Swapping residues on a minibinder for a DUF4926 domain protein

The target is a DUF4926 domain-containing protein from Microcystis.

Target sequence: MQTVQLFQQVKLCGDVPDTIFKKGDQGTIVEYLPPNEQQSEAGYLLEMFDNNETLDVIAVPISWITSIN

Starting template, a 91-residue minibinder: SIPRYRFIVVALNKAIRQFVEGGPEEVEMPKDVAVRLMKKLAKDFKEDGEEDEVKDLKEIIKGSDEPKKEILKNLKKFFDKYGLSKYSYFQ

Predicted structure:
Amino acid sequence: MQTVQLFQQVKLCGDVPDTIFKKGDQGTIVEYLPPNEQQSEAGYLLEMFDNNETLDVIAVPISWITSIN
Amino acid sequence: SIPRYRFIVVALNKAIRQFVEGGPEEVEMPKDVAVRLMKKLAKDFKEDGEEDEVKDLKEIIKGSDEPKKEILKNLKKFFDKYGLSKYSYFQ
């Protein structure tokens, strides 16, 4: 189990459907999304970048991210 | 429909709540993250034609050298003015 915290940089383990974001893209965790009846796996909001600017903020399941190491 | 910037509003409302309620267990949003999110939000407002929101938000961004608490205080007023604060109550 990887250890990640809010505002830490992480990378995607795979492509995100219906977006331009691909495996290996890096993002910053900006919020934790607890599980609910529609999504049994918890998630994160990720700030995704283009250069030094925020390109988008997307929601992904926790299992779709890994530490940069 | 759901606004494209809804997740940015959710994250910034969390930062505002941390400022208001605070607690030793919560990691605070760094100032640079908050400023980046505000810049993206302004861009999204502009794309949506929300010119008053863009003008007011850019004034807050111009003050990004101020302490984080002053930035978040002004951001809260902005969110209240434009009805964005209510989304924090749905999170």

Every structure and every verdict on binding below comes from computation, not from an experiment.

1. Might the E28K + R36Q + L37Y + K40D variant be expected to bind the target more poorly?
Result: Yes, much poorer binding is predicted, and the template stays as it was. All four positions are on the binder's helix 2. In the template, R36 forms a salt bridge with the target's E47 and rests on its F49, L37 also touches E47, and K40 covers T54 and L55. The model finds no dependable placement for the variant. One likely factor is charge: Q36 cannot pair with E47 as arginine does.

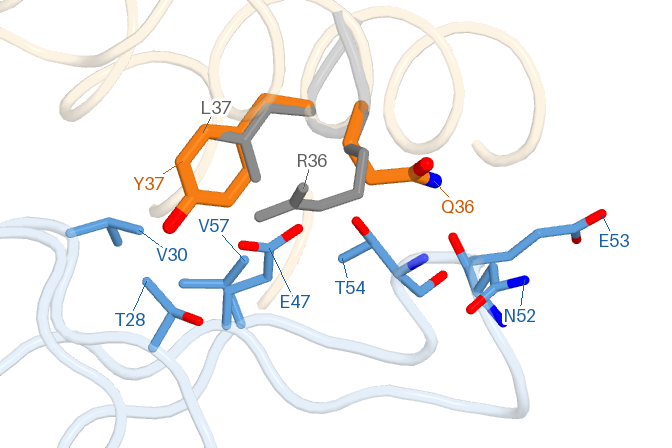
R36Q and L37Y laid onto the earlier design's pose, near the target's E47, T54 and V57; old side chains are gray, new ones orange and target residues blue. Throughout, dashed lines are the polar contacts of just the one model drawn; the text goes by what most predictions agree on, which may be fewer bonds.

2. Weaker or stronger: the binder with A11H + E28N + R36E + K40H?
Result: Much weaker, by prediction, so none of these swaps is kept. A11, on helix 1, sits against the target's V30, while R36 and K40 hold their helix 2 contacts with E47, F49, T54 and L55. E28 only grazes F7. Again no reliable pose emerges. R36E probably hurts, since it points a negative charge at the target's own negative E47, but the other three swaps could contribute.

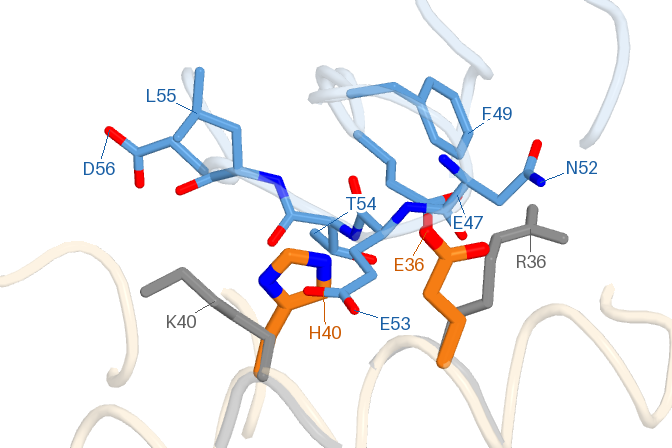
K40H and R36E laid onto the earlier design's pose, near the target's E47, F49, T54 and L55.

3. I need a binder at least as good as the template. Does the I8V + M29L + V33Y + R36E variant clear that bar?
Result: No, it is predicted to fall far short, and the template carries on unchanged. I8 on helix 1 contacts the target's V57; M29 and V33 on helix 2 both contact F7. I8V and M29L exchange one greasy side chain for another, whereas V33Y adds bulk and R36E reverses a charge. The model cannot place this binder with confidence. The clash of like charges at E47 is a plausible reason, though not an isolated one.

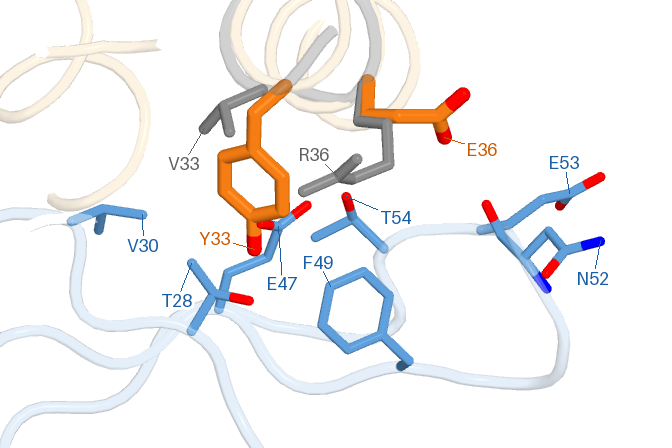
V33Y and R36E laid onto the earlier design's pose, near the target's T28, E47 and F49.

4. Is A11I + R36Y an upgrade?
Result: No, a large downgrade is predicted, and both swaps are dropped. A11 is a small residue against the target's V30, and isoleucine is bulkier. At 36, tyrosine could in principle suit the aromatic F49, but it has no positive charge to offer E47. The predicted pose is lost, perhaps because that charge pairing is gone; the pair of swaps leaves the blame shared.

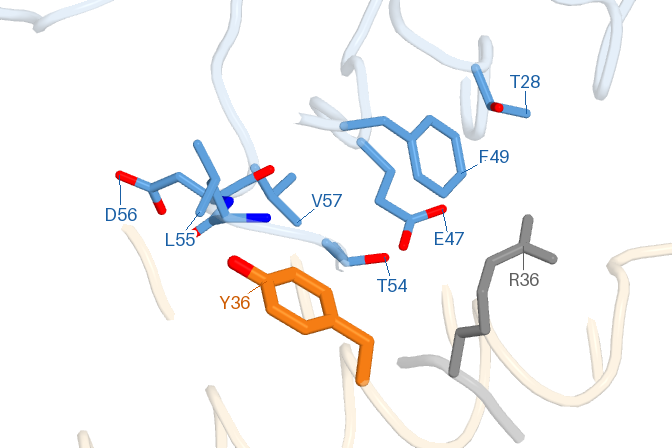
R36Y, with the target's E47, F49, T54 and L55 among the residues drawn.

5. Evaluate how F7Y + R36S affects this binder compared with the template.
Result: It probably underperforms the template, which is retained. F7 on helix 1 lies against the target's L45, V57, I58 and A59, and Y7 keeps all four contacts. S36 still touches F49 and gains hydrogen bonds, one to E47 and one from its own backbone to T54, but the salt bridge to E47 is gone. V10 also loses its contact with L45. Trading a full charge pair for an uncharged serine may explain the drop.

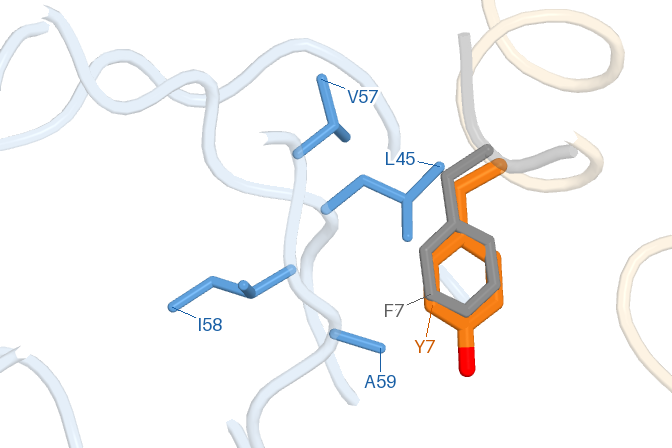
F7Y beside the target's L45, V57, I58 and A59.

6. Does the I8V + E28P + R36K + L37Y variant enhance binding of the binder to the target?
Result: No, it is predicted to reduce binding greatly, and the template is not replaced. R36K is a milder change than the earlier ones at this position, because lysine keeps the positive charge facing the target's E47. Even so, no trustworthy pose appears. Charge at 36 is therefore not the whole story here, and the contacts cannot say which of the four swaps does the damage.

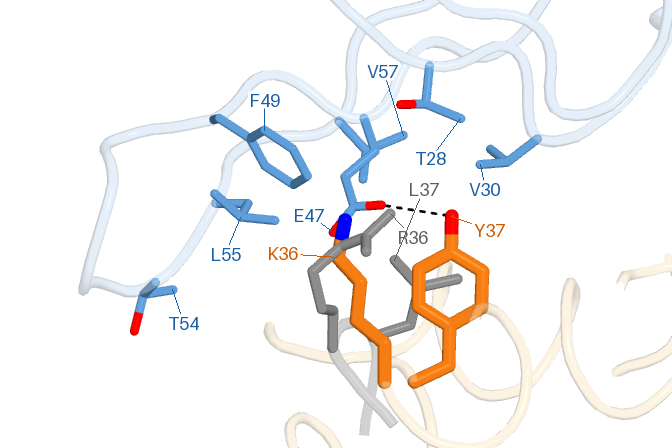
R36K and L37Y, near the target's V30, E47, F49 and L55.

7. Might the F7W + K14A + E28L + K40Q variant be expected to bind the target more poorly?
Result: No; binding is predicted to be similar, and the template is kept. W7 holds the target's L45, V57 and A59 but lets go of I58. On helix 1, A14 still touches E31 without K14's salt bridge, and Q40 keeps L55 but not T54. V27, V33 and L37 each lose a contact too. In return, the binder's R4 forms a new salt bridge with D56, which may offset the losses.

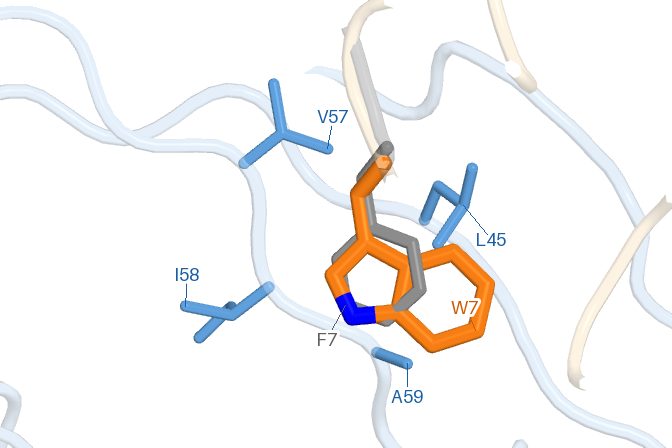
F7W beside the target's L45, V57, I58 and A59.

8. Weaker or stronger: the binder with A11R + M29L + P30A + R36P?
Result: Much weaker, the model predicts, and the template stands. A11R replaces a small residue against the target's V30 with a long, charged one. M29 and P30 on helix 2 both rest on F7, and R36P removes the partner of E47. With no dependable pose, the contacts cannot separate the four, though losing the charge at 36 is again a reasonable suspect.

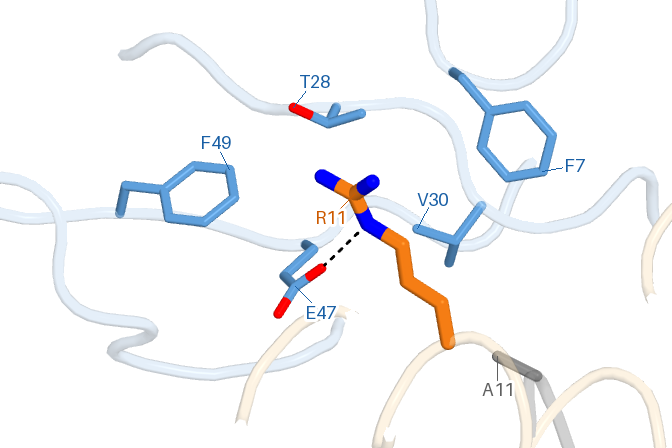
A11R, with the target's F7, T28, V30, E47 and F49 drawn.

9. I need a binder at least as good as the template. Does the F7N + M29E variant clear that bar?
Result: Yes, and it is predicted to surpass it, so both swaps are carried forward in a new template. N7 gives up the target's I58 and A59 but keeps L45 and V57, and its side chain hydrogen-bonds to the backbone of V57. E29 loses M29's contact with F7. Elsewhere on helix 1, K14 and Q18 now reach L6, and A15 reaches F7. The new hydrogen bond probably helps, but the two swaps were not tested apart.

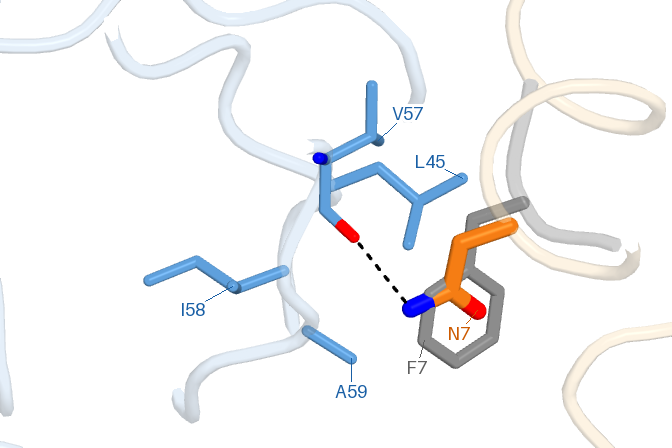
F7N beside the target's L45, V57, I58 and A59.

10. Is I8Y + E26Y + P30T + R36H an upgrade?
Result: No, a large downgrade is predicted, and the N7/E29 template remains. Some contacts look attractive: Y8 keeps V57 and adds a hydrogen bond to the target's D56, Y26 gains F7, and T30 keeps F7. H36 hydrogen-bonds to E47 and to the backbone of N52, but the salt bridge and the F49 contact are lost. The whole binder also shifts, and K14 and Q18 leave L6. The weaker pairing with E47 may matter, yet the contacts do not fully account for so large a fall.

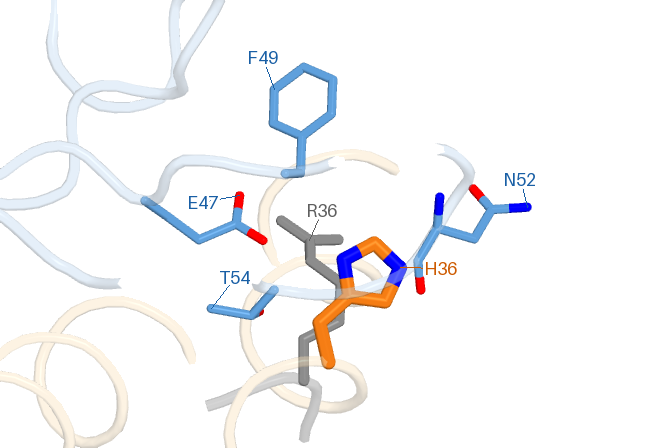
R36H, with the target's E47, F49, N52 and T54 drawn.

11. Evaluate how A11Y + A15E + E26T + R36Q affects this binder compared with the template.
Result: It probably underperforms the template by a wide margin, and nothing is carried forward. Two small helix 1 residues are enlarged: A11, against the target's V30, and A15, against F7. E26 has no steady target contact, and Q36 lacks the charge for E47. No confident placement results. Extra bulk where alanine fits closely is one possible cause, alongside the change at 36.

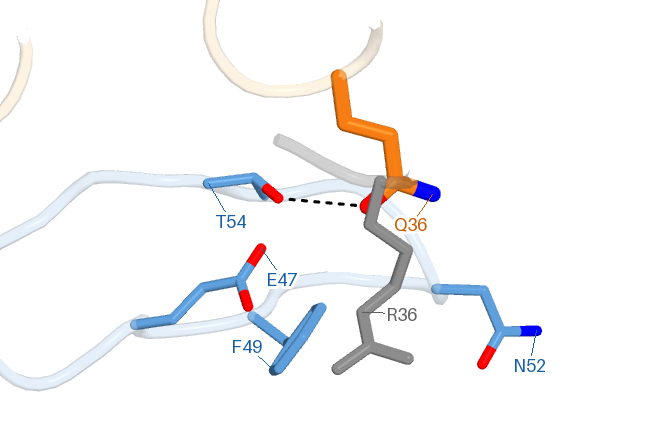
R36Q, with the target's E47, F49, N52 and T54 drawn.

12. Does the K14R + Q18E + E59K + S88V variant enhance binding of the binder to the target?
Result: Yes, it is predicted to enhance binding, and all four swaps join the template. R14 keeps every contact K14 had: the target's L6 and E31, including the salt bridge to E31. E18 likewise stays on L6 and F7. K59 and V88 lie on helices 3 and 5, away from the target. With the contacts nearly unchanged, they do not explain the gain or show which swap earns it.

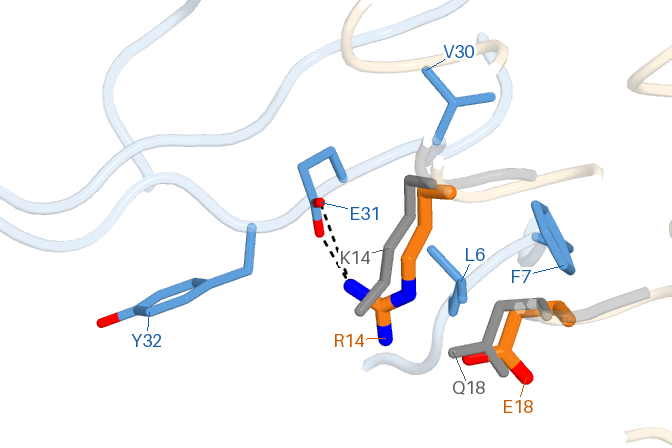
K14R and Q18E, near the target's L6, F7, V30 and E31.

13. Might the N7G + R14K + K59E + N74K variant be expected to bind the target more poorly?
Result: Yes, much poorer binding is predicted, so the template keeps N7, R14, K59 and N74. G7 has no side chain to hydrogen-bond with the V57 backbone, and it only brushes the target's L45 and V57. K14 still touches L6 and E31, but without the salt bridge. Positions 59 and 74 do not meet the target. The loss of N7's side chain is a likely contributor, though not a proven one.

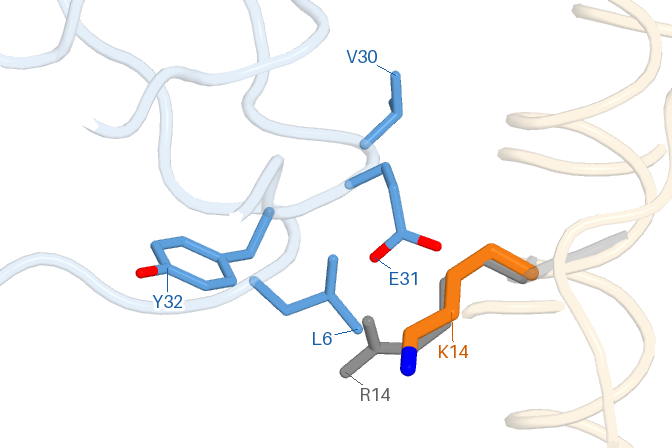
R14K, near the target's L6, V30, E31 and Y32.

14. Weaker or stronger: the binder with G23N + V27P?
Result: Much weaker, by prediction, and the template is unchanged. G23 is in the loop before helix 2 and V27 is near the start of that helix. Neither has a steady target contact in the template, yet the variant loses its confident pose. The contacts offer no explanation.

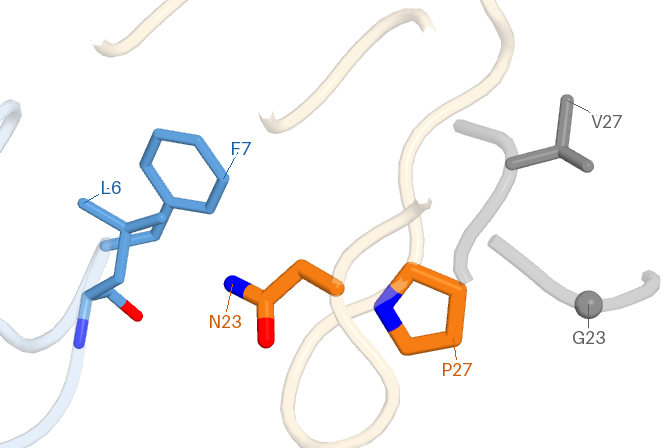
V27P and G23N laid onto the earlier design's pose, near the target's L6 and F7.

15. I need a binder at least as good as the template. Does the E25D + V27P variant clear that bar?
Result: No, it is predicted to fall short, though less severely than the previous variant, and the template holds. E25 and V27 are both on helix 2, and neither position steadily touches the target before or after the swaps. The direct contacts therefore do not explain the decline. V27P is common to both variants but was never tried alone.

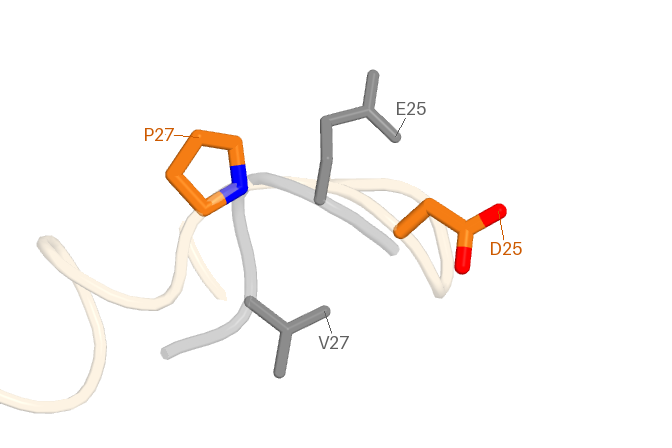
V27P and E25D, with the old binder laid onto the new pose and no target residue close enough to draw.

16. Is N7W + K40S an upgrade?
Result: No, a large downgrade is predicted, and neither swap is kept. W7 touches the target's L45, V57 and A59 but loses N7's hydrogen bond to the V57 backbone. S40 keeps T54 but drops L55, along with K40's hydrogen bond to the L55 backbone. R36 gains N52 and E53, while L37 loses E47. Losing two side-chain hydrogen bonds at once may outweigh the tryptophan's added surface.

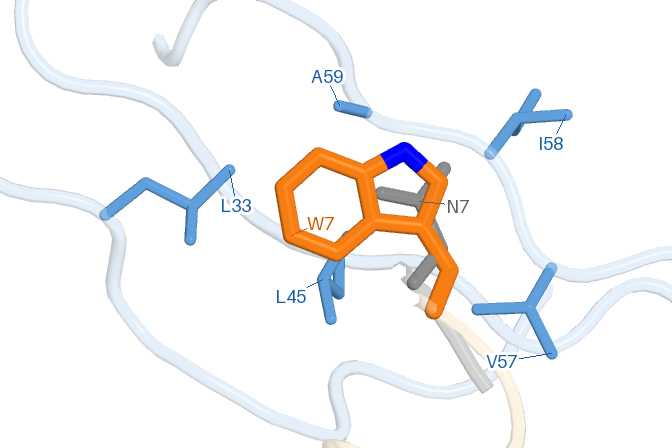
N7W, with the target's L33, L45, V57, I58 and A59 drawn.

The best design overall is the variant from trial 12, predicted to bind far better than the starting design. It carries F7N, K14R, Q18E, M29E, E59K and S88V.

Final design: SIPRYRNIVVALNRAIREFVEGGPEEVEEPKDVAVRLMKKLAKDFKEDGEEDEVKDLKKIIKGSDEPKKEILKNLKKFFDKYGLSKYVYFQ

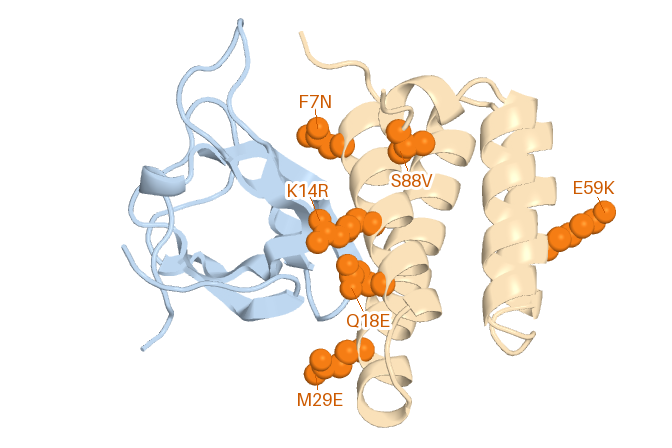
The whole final complex, with the target pale blue, the binder pale orange and the side chains that differ from the start shown as orange spheres.

What this target wants from a binder

The predictions favor two helices doing different jobs. On helix 1, position 7 favors a side chain that can hydrogen-bond to the V57 backbone while touching L45 and V57. Asparagine does this in the best design; tryptophan was roughly neutral in one combination and poor in another, and glycine came with a large loss. Position 14 favors a positive charge for E31, with arginine in the best design, although alanine was tolerated in one mixed variant.

On helix 2, keep R36. It pairs with E47 and rests on F49, and no variant that replaced it, even with lysine, beat its template. Each of those variants held other swaps, so the position looks important rather than proven. K40 suits T54 and L55; glutamine was tolerated in one combination, while aspartate, histidine and serine appeared only in losing ones.

Small or greasy residues line the rest: I8 against V57, A11 against V30, A15, P30 and V33 against F7. Larger replacements at 11 always accompanied big predicted losses, but always alongside a change at 36. Avoid negative charge facing E47, and be wary of proline at 27, even though that position makes no steady contact. The gain from trial 12 is a reminder that contacts alone do not explain every prediction.